Designing a minibinder against an SCP domain-containing protein

The starting design was an 80-residue minibinder that lay with its fourth strand alongside a strand of the target, an SCP domain-containing protein from an unclassified Loktanella. All structures and outcomes described here came from computer models, and none was checked by experiment.

Target sequence: MFCAATALALPTHVTAANACAAPGDSNAIATEIVNGVNQTRRARGLPPLGFNQRLAQASQDHACDMAIHAIRGHRGSDGSNAQLRARARGYRACTIAENVAWDFPRVAQVVNGWNASPGHLSNILHPRVSEMGVGVAQGAKGPTYVLVLGQSC

Starting binder sequence: MTAEEIKKLFKELLKGLFEPDDELRAVEDEDGDLHLFVRRDGEIWEYTYFKDEDGTPVLEGETFDEDDKEEIEEIFNSLP

Predicted starting complex, target first:
């Protein structure tokens, strides 16, 4: 009688199904986005944004959520917006803005796409932000990208 | 607040970001949160000004997904 053998059938990939995966070059991707954003701002005579680790953590949370749950927008699977996600990571925003993108194979396409969109560009050129964070995750059809810009209180 | 008062507030908060031909619409919702919608080159996006859980004023900028475009245009056209 082999009742015990069926209890061993749970595959290890059940654990991996809950895990967020990032591209192997996710740090380089994030750096390229930061540099591209600051290049856009410099071209308009604006001061560069600083990197903020708490905004990066909030950005990564949403990038993962987009990848895992196939979300294509700003609303998280838990109903959260960028302000709530940043707050959950200890960032108390007085100003916040978010750009998202998905399924672009090259980072230059992401930054160029945001620059070509008046709403996304207005977030990059925002007069009341001083810092940013970036998140990158691997979705089913391609990467997810999140940029959060903010000013702490 | 009236729509004109809300537009004036956002123009001050976001000085230098608007263009002369931008179409603006504004509303205060039932929770007292202030909304400004901007249309430029056929794209609509939103700024909100609201109080967080601690009563701190927060200015948030948000774009809309392509799938929401028709709904957002209906909202936009319904506002002053």
């Amino acid at each position: 009688m082999f009742c015990a053998a069926t209890a061993l059938a749970l595959p290890t990939h059940v654990t991996a199904a809950n895990a967020c995966a990032a591209p192997g070059d996710s740090n380089a991707i994030a750096t390229e986005i930061v540099n591209g954003v600051n290049q856009t701002r410099r071209a308009r005579g604006l001061p560069p944004l600083g990197f903020n680790q708490r905004l990066a953590q909030a950005s990564q949370d949403h990038a993962c959520d987009m990848a895992i749950h196939a979300i294509r927008g700003h609303r998280g699977s838990d109903g959260s917006n960028a302000q709530l996600r940043a707050r959950a990571r200890g960032y108390r925003a007085c100003t916040i803005a978010e750009n998202v993108a998905w399924d672009f194979p090259r980072v230059a396409q992401v930054v160029n796409g945001w620059n070509a969109s008046p709403g996304h560009l207005s977030n990059i050129l925002h007069p009341r932000v001083s810092e940013m964070g970036v998140g990158v995750a691997q979705g089913a059809k391609g990467p997810t990208y999140v940029l959060v810009l903010g000013q702490s209180c | 607040m009236t729509a004109e008062e809300i537009k004036k507030l956002f123009k001050e908060l976001l000085k230098g970001l608007f263009e002369p031909d931008d179409e603006l619409r504004a509303v205060e919702d039932e929770d007292g949160d202030l909304h400004l919608f901007v249309r430029r080159d056929g794209e609509i996006w939103e700024y909100t000004y609201f109080k967080d859980e601690d009563g701190t004023p927060v200015l948030e900028g948000e774009t809309f997904d392509e799938d929401d475009k028709e709904e957002i245009e209906e909202i936009f056209n319904s506002l002053p």

The binder's Leu59 and Gly61 made backbone hydrogen bonds to the target strand at Cys94 and Ile96. On one side, the binder's Trp45 lay against a target helix at Pro118, Gly119 and Ser122, while its Leu13, Leu14 and Leu17 covered the stretch running on to Arg128. Elsewhere, the binder's Asp52, Glu53 and Asp54 formed an acidic patch facing the target's Arg87 and Arg92.

Each candidate carried a single swap in the binder and was compared with the template, meaning the best design so far.

(1) With leucine 14 to isoleucine, computed binding went down sharply. In the template, this loop residue rested against the target's His126 and Pro127, but the candidate could not be placed reliably on the target. Isoleucine has the same atoms as leucine, branched nearer the backbone, so the result suggested a sensitivity to shape.

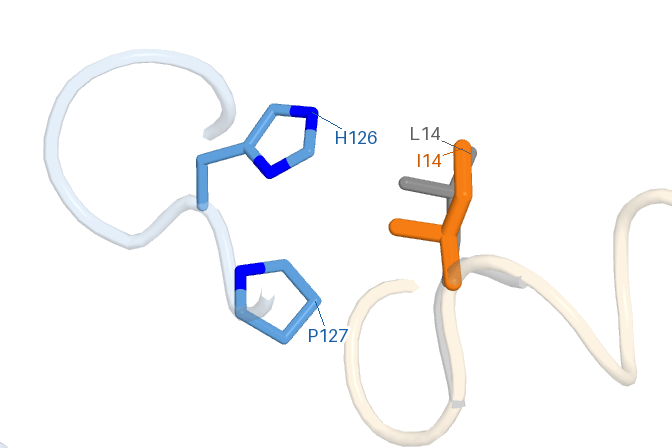
Leucine 14 to isoleucine, overlaid on the template's pose near His126 and Pro127, with the old side chain gray, the new one orange and target residues blue. Dashes in these pictures mark polar contacts in a single prediction; the text counts only contacts that most of the models share.

(2) Changing leucine 14 to tyrosine made the modelled interaction weaker. Tyr14 kept the contacts with the target's His126 and Pro127 and added a hydrogen bond to His126. That bond brought no net benefit, perhaps because the large ring fitted less comfortably than leucine.

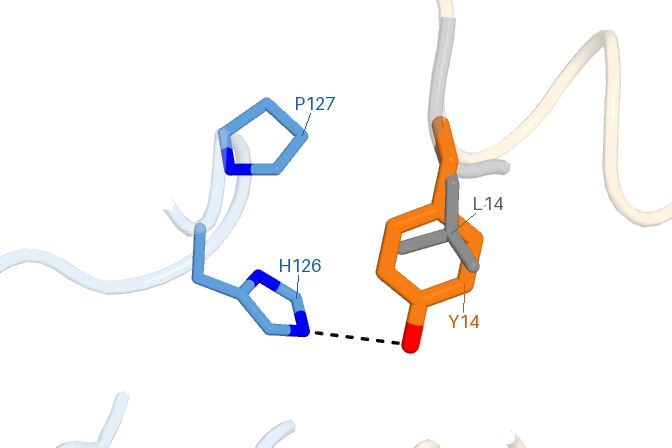
Leucine 14 to tyrosine, with the target's His126 and Pro127.

(3) The candidate carrying leucine 59 to phenylalanine was predicted to bind worse. Like leucine, Phe59 lay against the target's Thr95 and made backbone hydrogen bonds to Cys94 and Ile96. However, the target's His126 now touched the binder's Leu17 instead of Leu14, hinting that the ring had disturbed nearby packing without finding a new partner.

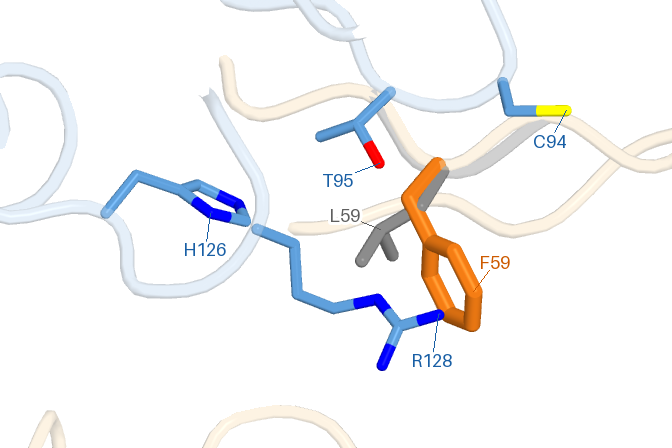
Leucine 59 to phenylalanine, with the target's Cys94, Thr95, His126 and Arg128.

(4) Swapping leucine 17 to isoleucine left computed binding about the same. This loop position kept its contacts with the target's Ser122 and Pro127 but no longer reached Leu125, so that contact appeared dispensable.

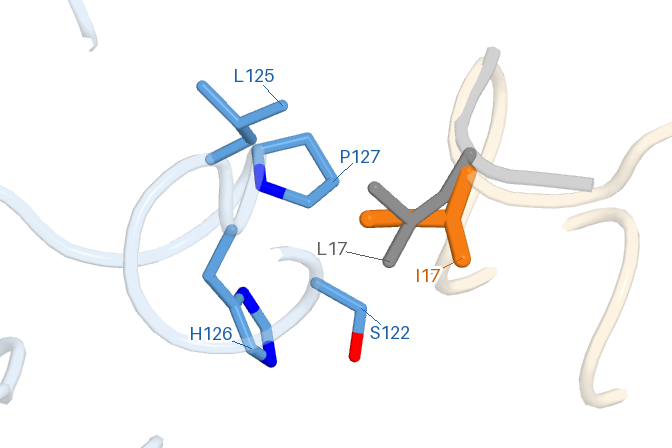
Leucine 17 to isoleucine, with the target's Ser122, Leu125, His126 and Pro127.

(5) Proline 57 to methionine made little difference to the modelled interaction. Both residues only grazed the target's Cys94 from the fourth strand. A longer hydrophobic side chain offers little when it finds no surface to bury itself against.

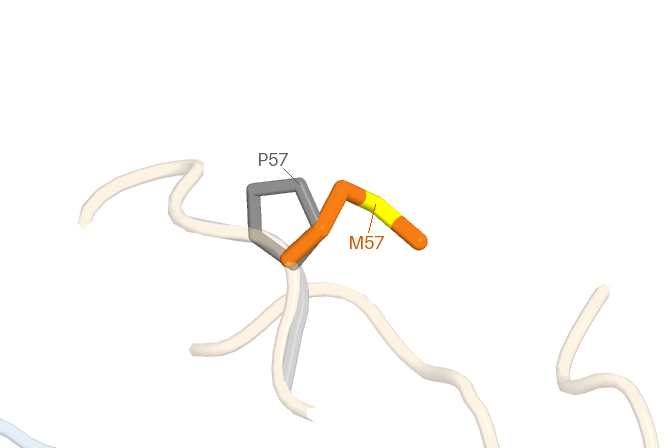
Proline 57 to methionine, with no target residue close enough to be drawn.

(6) After glutamate 62 to arginine, the binder was predicted to bind much worse. Glu62, on the fourth strand, had rested against the target's His74, and with arginine the model found no dependable arrangement of the complex. Reversing the charge near a target loop bearing Arg72 and Arg75 may have been unfavorable, although the greater bulk could also have mattered.

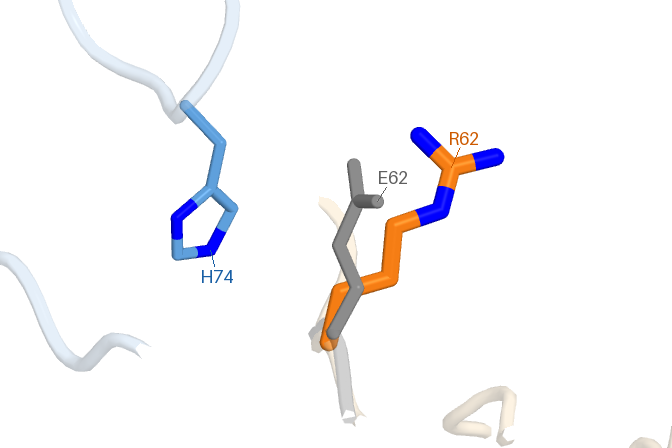
Glutamate 62 to arginine, overlaid on the template's pose beside the target's His74.

(7) The modelled interaction became far weaker with glycine 61 to isoleucine. Gly61 had paired through its backbone with the target's Ile96, whereas the candidate had no trustworthy bound position. A bulky, branched side chain probably could not fit where the strands met.

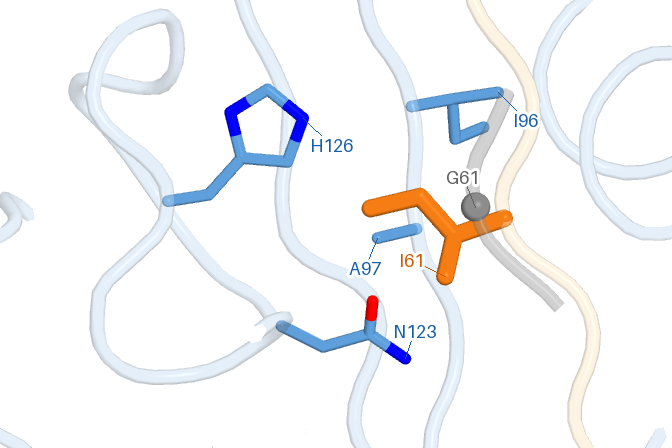
Glycine 61 to isoleucine, overlaid on the template's pose near the target's Ile96, Ala97, Asn123 and His126.

(8) Glutamate 60 to proline sent computed binding steeply down. Glu60 had hydrogen-bonded to the target's Asn81 and lain against Ile96, but Pro60 merely brushed Ile96. The binder's Leu59 also lost its backbone bond to Ile96 and its contact with Thr95, and its Phe50 left the target's Gln83. A new contact between the binder's Thr56 and the target's Cys153 did not compensate. Proline lacks an amide hydrogen and restricts the backbone, so it probably distorted the pairing strand.

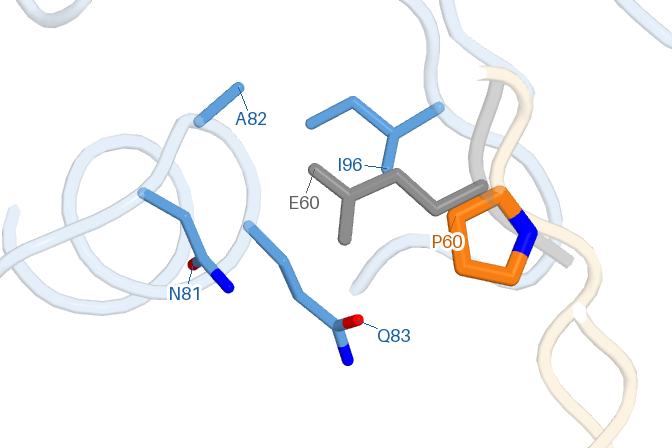
Glutamate 60 to proline, with the target's Asn81, Ala82, Gln83 and Ile96.

(9) With glycine 61 to asparagine, the candidate was predicted to bind worse. Asn61 preserved the backbone bond to the target's Ile96, touched Ala97 and Asn123, and hydrogen-bonded to Asn123 and His126. These additions did not explain the decline. Crowding, or the cost of stripping water from a polar amide, may have outweighed them.

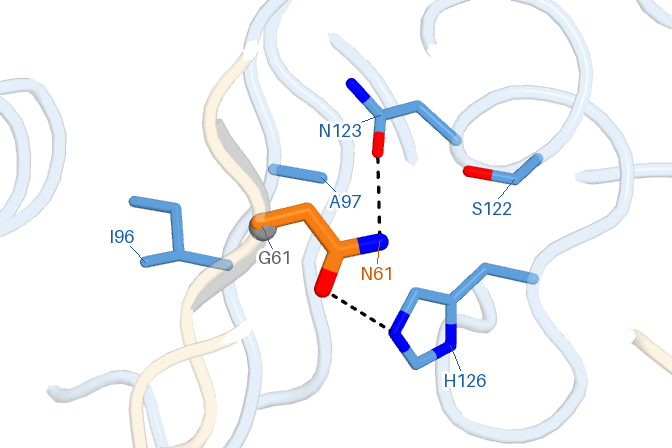
Glycine 61 to asparagine, with the target's Ile96, Ala97, Ser122, Asn123 and His126.

(10) Threonine 63 to tyrosine weakened the modelled interaction greatly. Thr63, on the fourth strand, had made side-chain hydrogen bonds to the target's His74 and His120 and sat against Gly119 and His120. Tyr63 touched both histidines and kept the backbone bond to His74, but lost the side-chain bonds and the Gly119 contact. The binder's Glu43 also lost its bond to the backbone of Gly119, while its Asp65 came to touch the target's Gly73. The site seemed to need a hydroxyl held close to the backbone, which tyrosine could not supply.

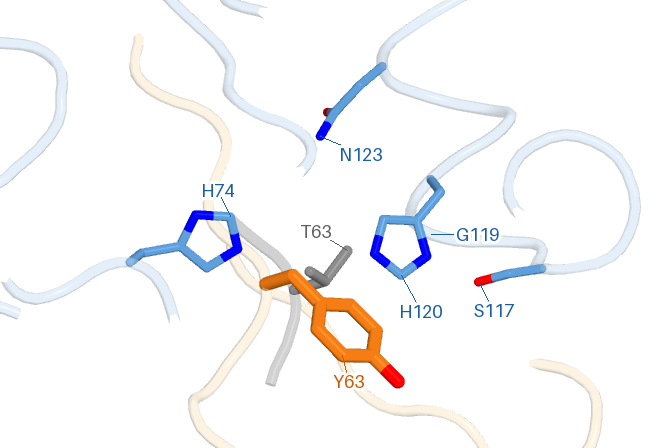
Threonine 63 to tyrosine, with the target's His74, Ser117, Gly119, His120 and Asn123.

(11) Computed binding fell a long way with glutamate 62 to phenylalanine. Where glutamate had met the target's His74, the aromatic ring left the complex without a convincing arrangement. Since a neutral residue fared badly too, charge reversal alone could not account for this position. Both replacements removed a carboxylate and added bulk, and either change might have been responsible.

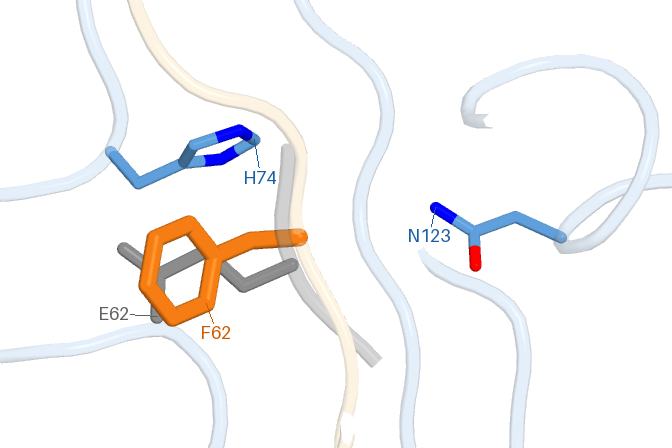
Glutamate 62 to phenylalanine, overlaid on the template's pose near the target's His74 and Asn123.

(12) The swap of tryptophan 45 to threonine gave a binder predicted to bind far worse. From the third strand, Trp45 had covered the target's Pro118, Gly119 and Ser122 and hydrogen-bonded to Ser122. With threonine, the placement of the binder became uncertain. Proline and glycine offer a shallow surface that suits a broad ring, and threonine was presumably too small to cover it.

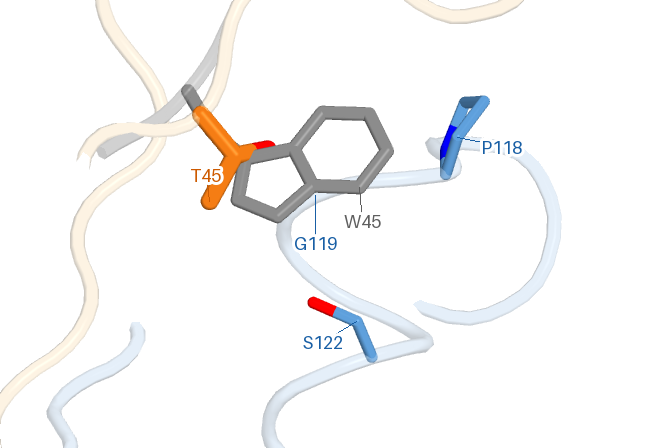
Tryptophan 45 to threonine, overlaid on the template's pose near the target's Pro118, Gly119 and Ser122.

(13) With glycine 61 to alanine, the modelled interaction got stronger. Ala61 kept the backbone bond to the target's Ile96 and added a contact with Ala97. Taken with the isoleucine and asparagine results, this suggested a space with room for a methyl group and little more. Alanine is also less flexible than glycine and may have steadied the strand. This candidate became the template.

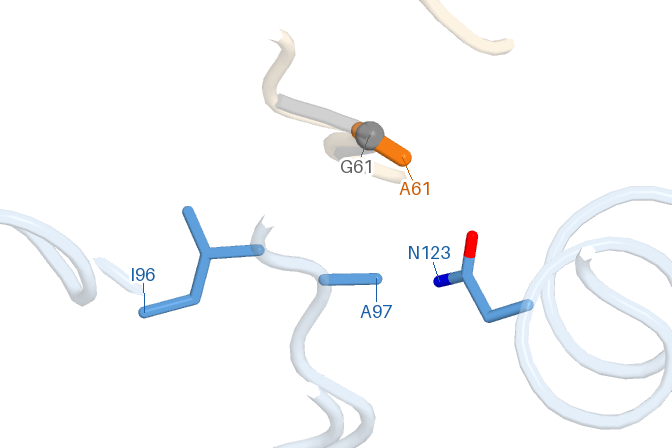
Glycine 61 to alanine, with the target's Ile96, Ala97 and Asn123.

(14) Tryptophan 45 to phenylalanine lowered computed binding sharply. The tryptophan had lain across the target's Pro118, Gly119 and Ser122, and the model could not settle on a placement without it. An aromatic ring alone was apparently insufficient. Like threonine, phenylalanine lacks both the breadth of the indole and its ring NH, so the importance of size and of hydrogen bonding could not be separated.

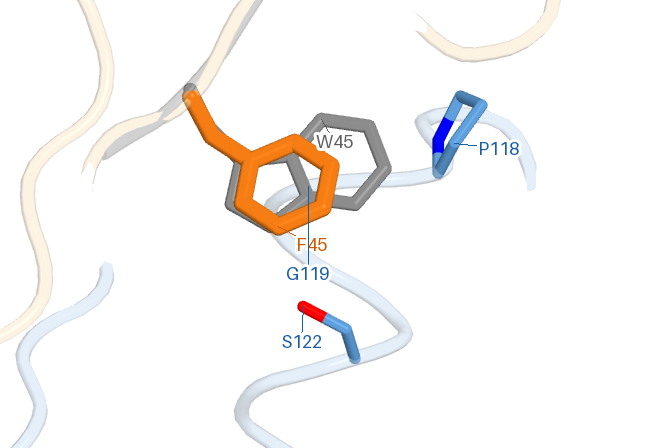
Tryptophan 45 to phenylalanine, overlaid on the template's pose near the target's Pro118, Gly119 and Ser122.

(15) For lysine 69 to arginine, predicted binding was essentially unchanged. This position in the binder's second helix made no lasting contact with the target before or after the swap, which also preserved its positive charge.

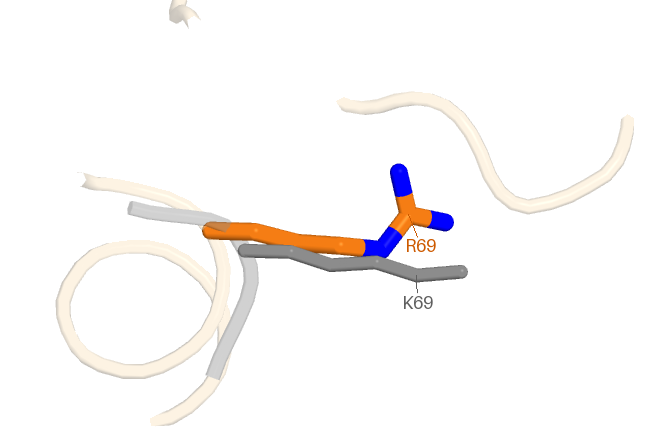
Lysine 69 to arginine, with no target residue close enough to be drawn.

(16) The candidate with leucine 14 to phenylalanine was predicted to bind much worse. In the current template, Leu14 rested on the target's His126. Phe14 reached Pro127 as well, but the binder's Leu17 lost contact with the target's Ser122. The ring may have displaced the neighboring part of the loop, and like tyrosine it seemed ill suited to this spot.

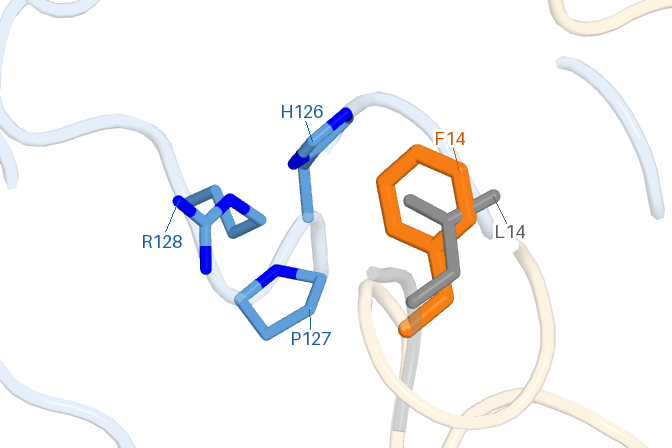
Leucine 14 to phenylalanine, with the target's His126, Pro127 and Arg128.

(17) Leucine 14 to valine kept the modelled interaction roughly level. Val14 only skimmed the target's His126 and Pro127, so close packing here appeared optional. Valine branches near the backbone just as isoleucine does, so branching alone could not explain the first candidate. That comparison involved a different template, and the contacts left the contrast unexplained.

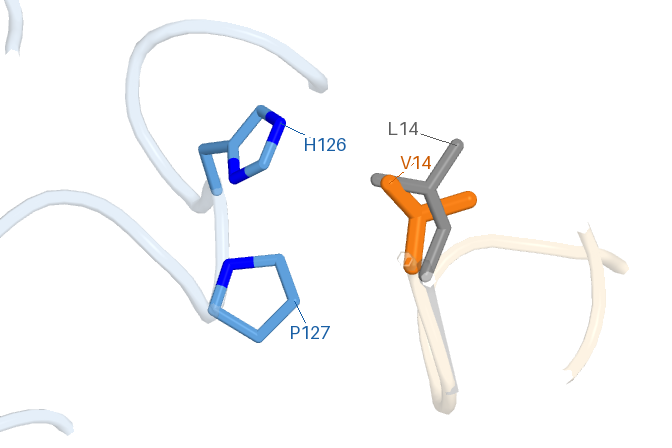
Leucine 14 to valine, with the target's His126 and Pro127.

(18) Computed binding held about steady after lysine 15 to asparagine. Both loop residues lay at the fringe of the interface, scarcely meeting the target's Pro127. Neither the length nor the charge of the lysine seemed to contribute much.

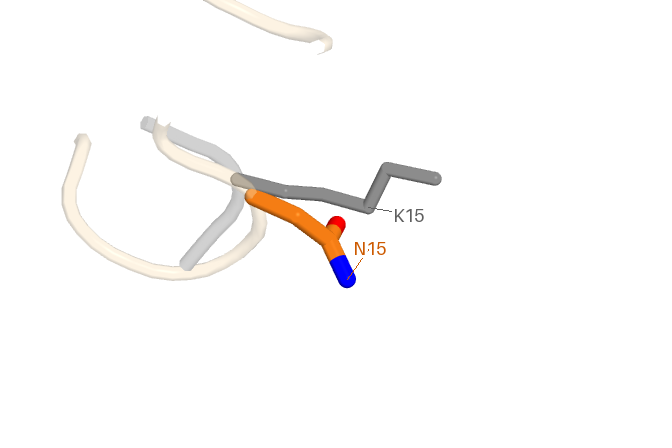
Lysine 15 to asparagine, with no target residue close enough to be drawn.

(19) With isoleucine 72 to glycine, computed binding went up. Neither residue, in the binder's second helix, made steady contact with the target, and the changes appeared in the preceding loop. The binder's Asp65 gained hydrogen bonds to the target's His74 and His120, and its Glu66 paired through the backbone with the target's Arg72. Meanwhile, the binder's Glu43 lost its bond to the backbone of the target's Gly119. Removing a large hydrophobic side chain may have freed the loop to approach the target. This candidate became the template.

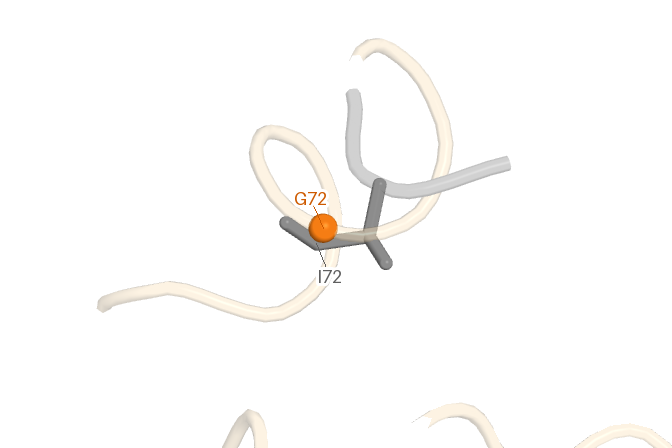
Isoleucine 72 to glycine, with no target residue close enough to be drawn.

The best design overall thus carried glycine 61 to alanine and isoleucine 72 to glycine. It was predicted to bind far better than the starting design, and the model was confident about its interface.

Final binder sequence: MTAEEIKKLFKELLKGLFEPDDELRAVEDEDGDLHLFVRRDGEIWEYTYFKDEDGTPVLEAETFDEDDKEEGEEIFNSLP

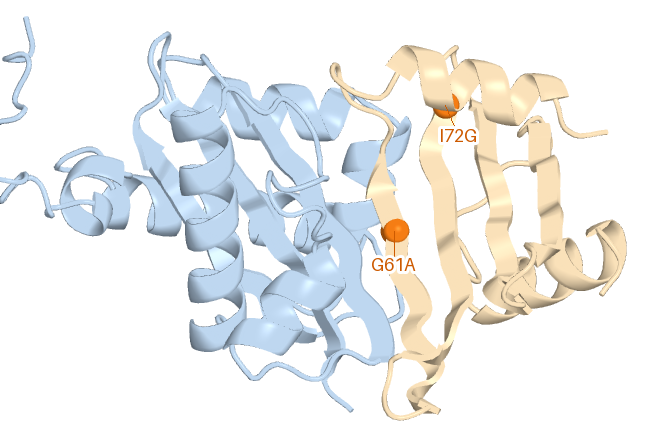
The whole final complex, with the target pale blue, the binder pale orange and the side chains that differ from the start shown as orange spheres.

For this target, the predictions favored an undistorted binder strand paired with the target's Cys94 and Ile96. Along that strand they favored leucine at 59, glutamate at 60 and 62, a small alanine at 61 facing the target's Ala97, and threonine at 63 for hydrogen bonding to its His74 and His120. They also favored tryptophan at binder position 45 over the target's Pro118 and Gly119, leucine or valine at 14, and leucine or isoleucine at 17.

The favored design also brought the binder's Asp65, Glu66 and Asp67 against the target surface formed by Arg72, His74, Trp102 and His120, apparently helped by glycine at binder position 72. Its acidic residues 52 to 54 stayed beside the target's Arg87 and Arg92, although no swap tested them.

In the binder, the predictions argued against proline at 60, side chains larger than alanine at 61, aromatic rings at 14, 59, 62 and 63, isoleucine at 14, arginine at 62 and smaller replacements for Trp45. Close fit seemed to matter more than extra contacts, since even new hydrogen bonds did not help when they came with an oversized side chain.